Designing a minibinder for a bacterial PTS EIIA type-2 domain-containing protein

Target sequence: MLANQEEKWEKLKVLDFLDPASVVVDLAATHKRAALEELASLLEKSGKVRDAKATVDILLEREKLGSTGIGQGIAIPHAKTDQTTQVAAAFGLSRRGVQFDALDGEPVYIFFLLVAPPDAAGLHLKALARISRLLKDKFFRQSLRDVKDAVEVLKIIRDEDQY

Starting binder: MSREERRERRLREYRERYRRLFRRSRREFRASPGSDDWDELDGLMSLALPAVFGDNPEAEEFLDRVEERV

The two are predicted to dock like this:
């Protein structure tokens, strides 16, 4: 039955790969490299990537193929890398906005950064698809922009990430 | 020119830059959402991610198939 299939949780949840320790709500960065450095540093400090600098270089190489600042104040930087052994995400909020070369030419405020090892391509793509679907909701985006702390970020994600 | 008009122009320019990938992704949205080839999949995702704001049914169907693949 369709309801039982959905209840079997075949669907990925964002908090399955976004660790609370990898959430920041006051990014200091004003431009692309600095934003990636802050976010990759969270992943390094939480043990998700081995070397933040190497991770930033890989993310910047991916950015050359086309900006991951997808518009409406959102960026979803992502890359495959041997710096991690699993799909891992970092969340960042910038109050002032980051010059991230977004496709609509506007600053970016909300970051979902994703990395995955080359052998987890399917799961990495599921994570990107799930994040992008949640971000389609204007209320979700505004709620994230208005948070005071990381606890509120996690609550908003948990509440909206329902199938 | 308004802010919204500048935004739409830049999105159009981005899509024109990747026009080859748009034509390829239309064919492959039906055939290959579960490919293990990272470069092909990332190319398809690069076309689908901006569609979250552009209401592109083919990109949304691709995202649906990616989420449902097991």

All structures and binding outcomes here are computed predictions, not measurements.

1. Problem: The binder receives Arg10→Ser (helix 1), Met45→Tyr (helix 2) and Leu63→Arg (helix 3). Arg10 grazes the target's Leu103–Glu106 stretch, Met45 lies against target Leu125 and Leu128, and Leu63 against target Ala129. Is this variant predicted to retain less affinity than the starting design? Solution: Yes, less, and no reliable pose emerges. Bulk and charge may suit these nonpolar contacts poorly.

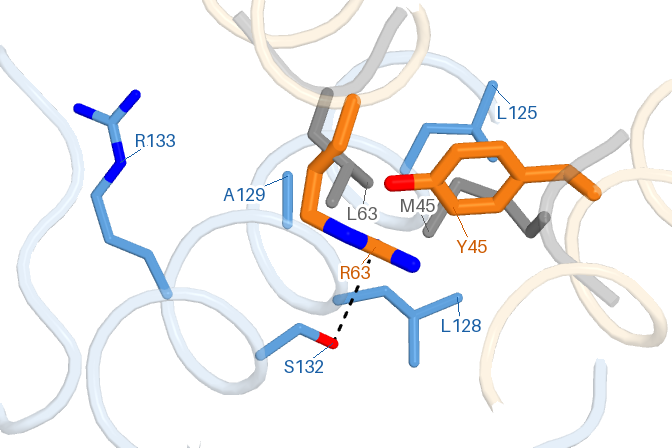
Met45→Tyr and Leu63→Arg near target Leu125, Leu128 and Ala129, with old side chains gray, new ones orange and target residues blue. These views use one predicted model apiece and draw its polar contacts as dashes; the discussion ignores those that don't recur across predictions.

2. Problem: Leu11→Ile alters a helix 1 residue brushing target Asp104. Asp39→Tyr replaces a helix 2 salt-bridge partner of target Lys80, and Met45→Lys revisits the leucine contact. Assess whether affinity is likely to rise or fall. Solution: It likely falls, with the binder's placement uncertain. Losing an ion pair or putting charge against leucines could each be costly.

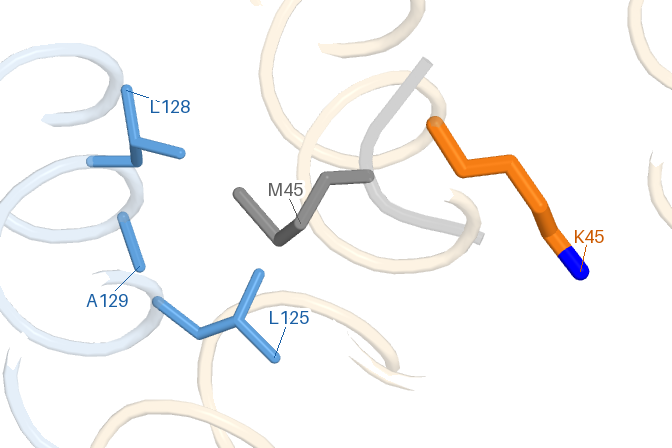
Met45→Lys beside target Leu125, Leu128 and Ala129.

3. Problem: The changes are Arg7→Leu, Met45→Ile and Phe53→Tyr. Arg7 touches target Asp104 from helix 1, while Phe53, in helix 2, rests on target Ile70, Gly71, Gln72 and Ile74. Is this predicted to be the better binder? Solution: No, worse, and without a dependable pose. Isoleucine's branching or tyrosine's hydroxyl may fit these nonpolar surfaces badly.

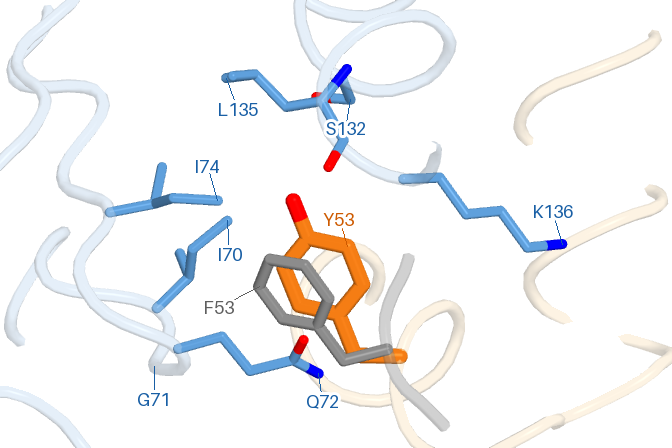
Phe53→Tyr near target Ile70, Gly71, Gln72 and Ile74.

4. Problem: Arg7→Lys, beside target Asp104, accompanies Trp38→Gln and Ser46→Trp in helix 2. Trp38 contacts target Lys80, Ala121 and His124, and Ser46 hydrogen-bonds to target Arg62. Would these changes likely compromise the binder's hold? Solution: Yes, probably, and the docking is unresolved. Removing a broad ring and crowding a small polar site are both plausible causes.

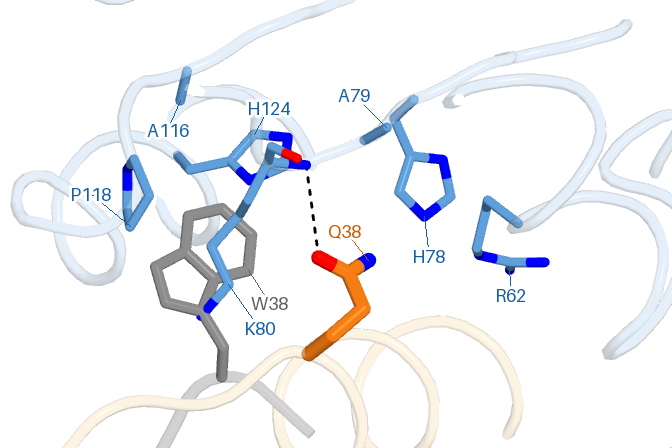
Trp38→Gln near target His78, Lys80 and His124.

5. Problem: Pro50→Glu affects a helix 2 contact with target Leu103, Asp55→Phe a loop residue skimming target Lys136, and Arg69→Gln a helix 3 residue whose backbone hydrogen-bonds to target Lys126. Does predicted affinity drop? Solution: Yes, and no trustworthy pose remains. An acid facing leucine and a ring facing lysine may both be mismatches. The starting design stays.

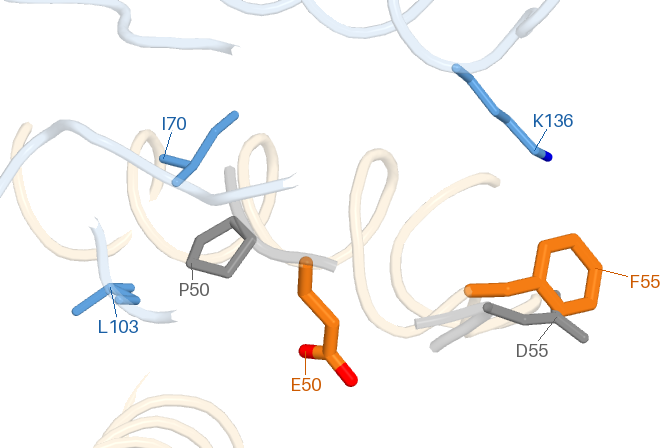
Pro50→Glu and Asp55→Phe with target Ile70, Leu103 and Lys136.

6. Problem: Asp42→Glu lengthens a helix 2 acid that pairs with target Arg62 and hydrogen-bonds to target His78. Phe53→Leu shrinks the side chain on target Ile70 and Ile74. Is a gain or loss of affinity likely? Solution: A gain is likely, and both changes carry forward. Glu42 takes over the salt bridge to target Lys80 from binder Asp39 and touches target Leu125. Leu53 keeps both isoleucine contacts, and its backbone hydrogen-bonds to target Gln72. Longer reach at 42, a snugger fit at 53, or both may help.

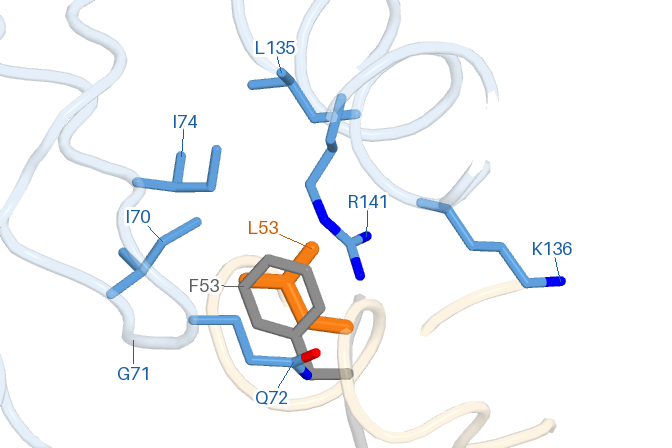
Phe53→Leu among target Ile70, Gly71, Gln72 and Ile74.

7. Problem: Glu42→Ala removes the acid facing target Lys80, Met45→Phe puts a ring at target Leu125 and Leu128, and Asp64→Glu lengthens helix 3's partner for target Arg133. Is this predicted to beat the best design so far? Solution: No, it is predicted far worse, with no credible pose. The missing salt bridge and the rigid ring are suspects, but neither is tested alone.

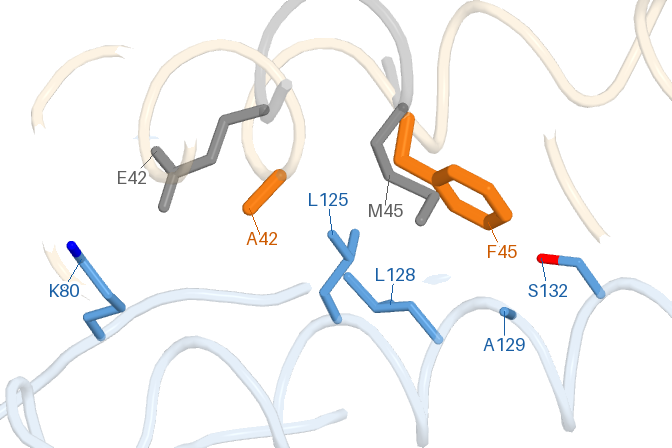
Met45→Phe and Glu42→Ala near target Lys80, Leu125 and Leu128.

8. Problem: Arg3→Glu alters a helix 1 residue contacting target Leu103 and Asp104, and Arg27→Glu a loop residue with no lasting target contact. Glu67→Asp shortens a helix 3 acid that touches target Ala129, pairs with Arg130 and hydrogen-bonds to Tyr163. Would the hold likely suffer? Solution: Unlikely; it probably stays about the same, and the changes are not kept. Glu3 leaves the target, but Asp67 still pairs with target Arg130 and its backbone bonds to Lys126, suggesting that either acid can serve.

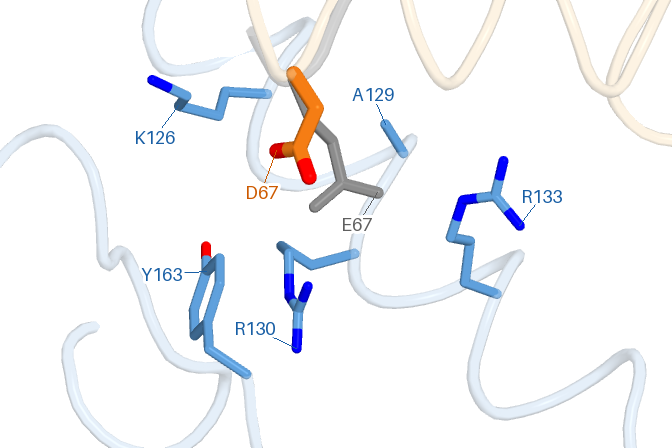
Glu67→Asp near target Lys126, Arg130 and Tyr163.

9. Problem: Val52→Ala trims a helix 2 residue leaning on target Lys136. Leu11→Thr and Arg69→Asp alter residues that now make no stable target contact. Is less affinity expected? Solution: No, more is expected, and all three changes are kept. Ala52 only grazes target Ser132 and Lys136, while binder Leu53 gains contact with target Gly71. The smaller residue may let its neighbour settle, though the contacts leave the cause unclear.

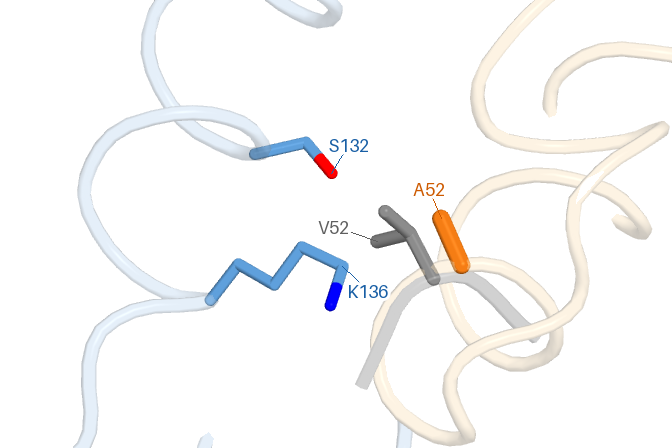
Val52→Ala beside target Ser132 and Lys136.

10. Problem: Tyr14→Val removes a helix 1 ring lying on target Leu103 and Asp104. Arg15→Glu, next to it, and Glu28→Ala, in a loop, alter residues with no persistent target contact. Assess the likely effect on affinity. Solution: It likely rises, and this becomes the best design so far. None of the new residues steadily touches the target, so the contacts do not explain the gain.

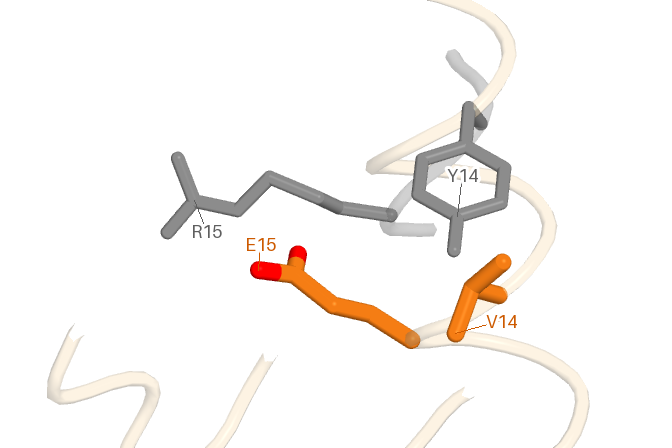
Tyr14→Val and Arg15→Glu with the two binders superimposed and no target residue close enough to draw.

11. Problem: Met1→Pro alters the binder's free tip. Trp38→Asp replaces a ring now covering target Ala121, Gly122 and Leu125, and Leu63→Phe enlarges the residue on target Ala129. Is this predicted to bind better? Solution: No, far worse, and its position is uncertain. A short acid probably cannot cover the nonpolar patch, and phenylalanine may crowd its site.

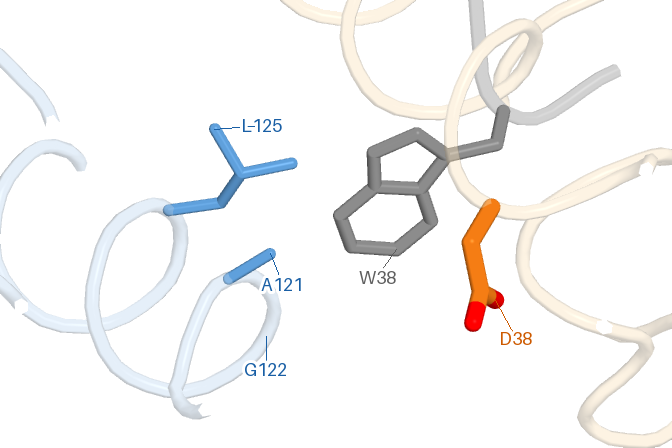
Trp38→Asp in superimposed designs, with target Ala121, Gly122 and Leu125.

12. Problem: Arg7→Pro alters a helix 1 residue now clear of the target, alongside Leu63→Phe at target Ala129. Would this pair likely weaken the hold? Solution: Yes, a large loss is predicted. Phe63 reaches target Ser132 as well as Ala129, so extra contact need not mean a better fit. The ring may be too bulky, though proline could also disrupt helix 1.

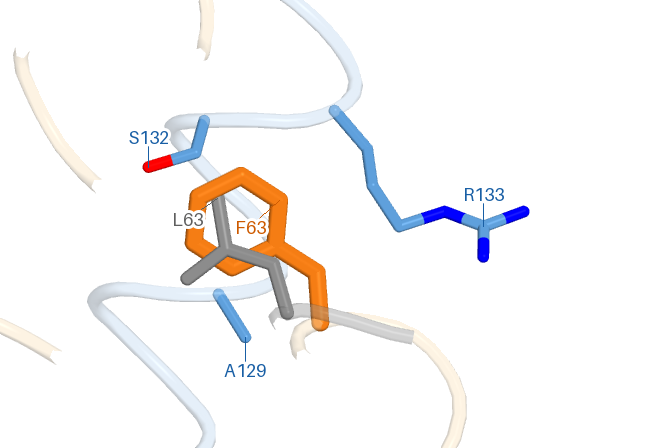
Leu63→Phe against target Ala129, Ser132 and Arg133.

13. Problem: Glu42→Asp shortens the acid at target Lys80 and Leu125, Met45→Ser shrinks the residue on target Leu125 and Leu128, and Val66→Ile enlarges a helix 3 contact with target Leu125 and Ala129. Is the variant expected to retain less affinity? Solution: Yes, far less, with no settled pose. All three border target Leu125, so disturbed packing there is a plausible cause.

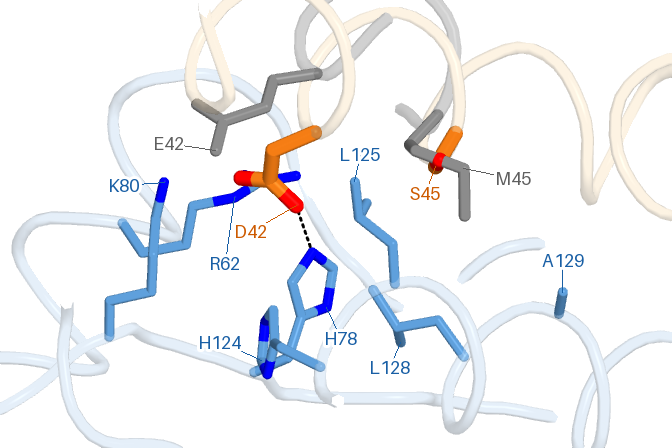
Glu42→Asp and Met45→Ser near target Lys80, Leu125 and Leu128.

14. Problem: Phe22→Leu alters a helix 1 residue off the interface, and Ser46→Asp puts charge on the residue hydrogen-bonded to target Arg62. Is affinity likely to be gained or lost? Solution: Likely gained, and both changes carry forward. Asp46 forms a salt bridge with target Arg62 and a hydrogen bond with His78, the partners binder Asp42 originally had. This probably helps, although Leu22 could contribute without touching the target.

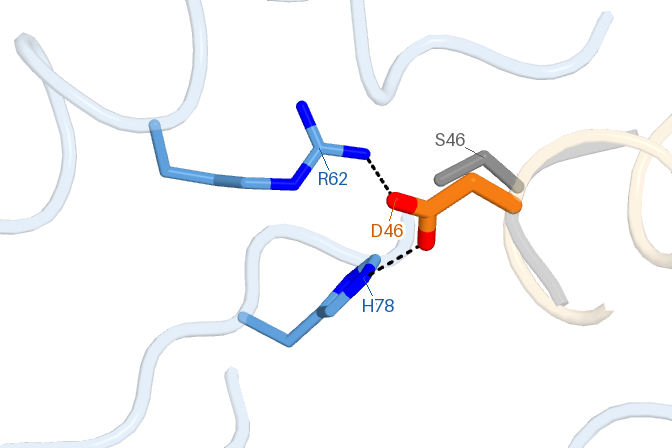
Ser46→Asp with target Arg62 and His78.

15. Problem: Trp38→Asp and Leu63→Phe are made as a pair, at target Ala121, Gly122 and Leu125 and at target Ala129, respectively. Is this predicted to be the better binder? Solution: No, far worse. Asp38 keeps only Ala121, while Phe63 spreads onto target Ser132 and Arg133. Binder Glu42 loses target Leu125 and binder Val66 loses Ala129, suggesting that the helices sit differently.

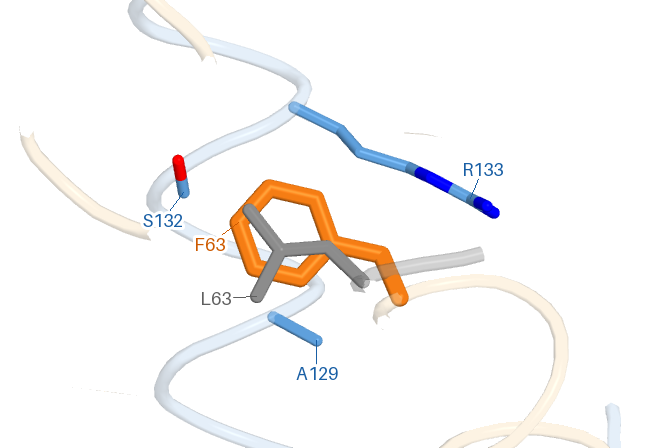
Leu63→Phe beside target Ala129, Ser132 and Arg133.

16. Problem: Phe29→Leu, in a loop without steady target contact, joins Trp38→Asp at the target's Ala121 patch and Leu63→Phe at target Ala129. Would the hold likely be compromised? Solution: Yes, severely, in the prediction. Asp38 and Phe63 make the same contacts as in round 15, and binder Asp55 loses its salt bridge to target Lys136. Binder Val14 and Tyr18 reach the target, but evidently do not compensate.

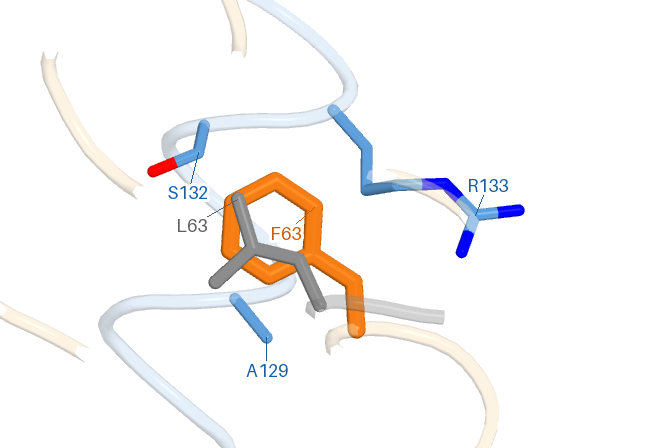
Leu63→Phe near target Ala129, Ser132 and Arg133.

17. Problem: In helix 3, Glu60→Gln neutralizes a salt-bridge partner of target Lys136, and Leu63→Met lengthens the residue on target Ala129. Does the variant retain less predicted affinity? Solution: Yes, less. Met63 adds contact with target Ser132. Gln60 still touches Lys136, but that lysine loses its salt bridges to both binder positions 55 and 60, which may account for the decline.

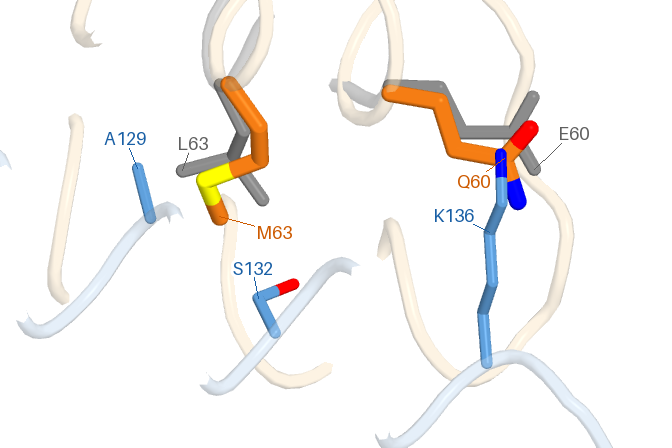
Leu63→Met and Glu60→Gln with target Ala129, Ser132 and Lys136.

18. Problem: Trp38→Asp, at target Ala121, Gly122 and Leu125, comes with Gly43→Ala, a helix 2 position without stable target contact. Assess whether affinity likely rises or falls. Solution: It likely falls sharply. Asp38 merely brushes Ala121, and binder Glu42 slips off Leu125. Since alanine usually suits a helix and Leu63 is intact, the missing tryptophan is the likeliest cause.

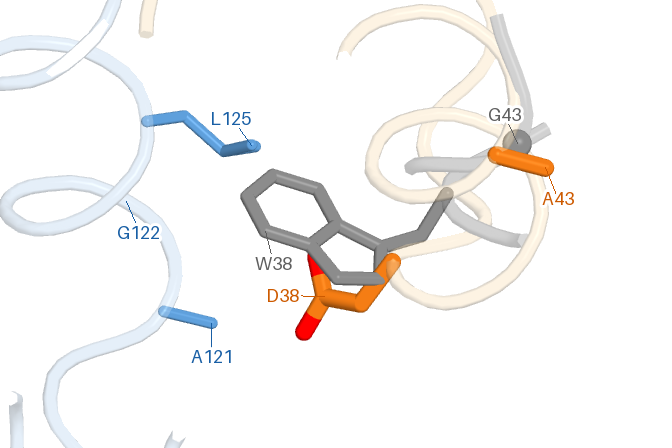
Trp38→Asp and Gly43→Ala with target Ala121, Gly122 and Leu125.

19. Problem: Asp46→Asn removes the charge facing target Arg62 and His78, and Leu53→Met alters the residue on target Ile70, Gly71, Gln72 and Ile74. Is this predicted to bind better? Solution: No, far worse. Asn46 hydrogen-bonds to both partners but cannot form the salt bridge. Met53 trades Gly71 and Ile74 for target Leu135, Lys136 and Arg141. Either the lost charge or the shifted packing could be responsible.

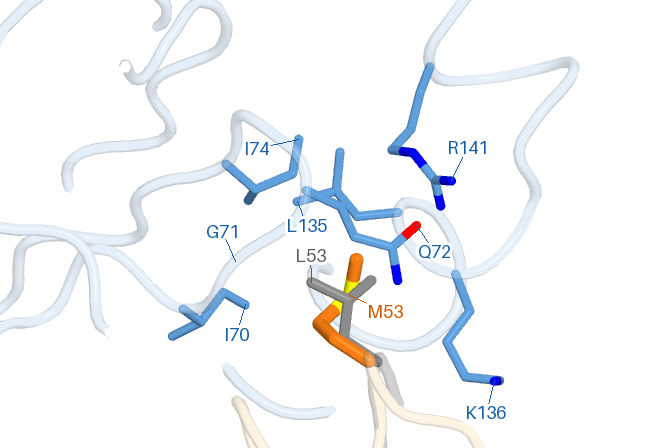
Leu53→Met among target Ile70, Ile74, Leu135, Lys136 and Arg141.

The best design overall comes from round 14 and combines the changes of rounds 6, 9, 10 and 14. It is predicted to bind far better than the starting design, with a confidently modelled interface.

Final binder: MSREERRERRTREVEERYRRLLRRSRRAFRASPGSDDWDELEGLMDLALPAALGDNPEAEEFLDRVEEDV

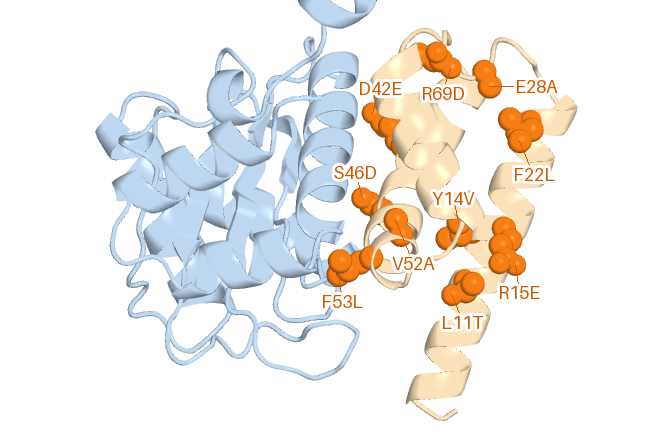
The final complex, with the target pale blue, the binder pale orange and side chains that differ from the start as orange spheres.

The predictions favor well-fitted nonpolar side chains on binder helices 2 and 3. A broad ring, Trp38, covers target Ala121, Gly122 and Leu125. Flexible Met45 lies on target Leu125 and Leu128, and compact Leu63 and Val66 meet target Ala129. Leu49, Pro50 and Leu53 gather around target Ile70, with small Ala52 alongside.

Around this packing, they favor acids facing the target's basic residues: binder Glu42 for Lys80, Asp46 for Arg62 and nearby His78, Asp55 and Glu60 for Lys136, Asp64 for Arg133, and Glu67 for Arg130 and Arg133. Helix 1 contacts appear more dispensable.

The predictions discourage replacing Trp38 with a small polar residue, substituting Met45, enlarging Leu63, or neutralizing the acids at 42, 46 and 60. Every round combines changes, so these preferences are inferences from patterns rather than isolated effects.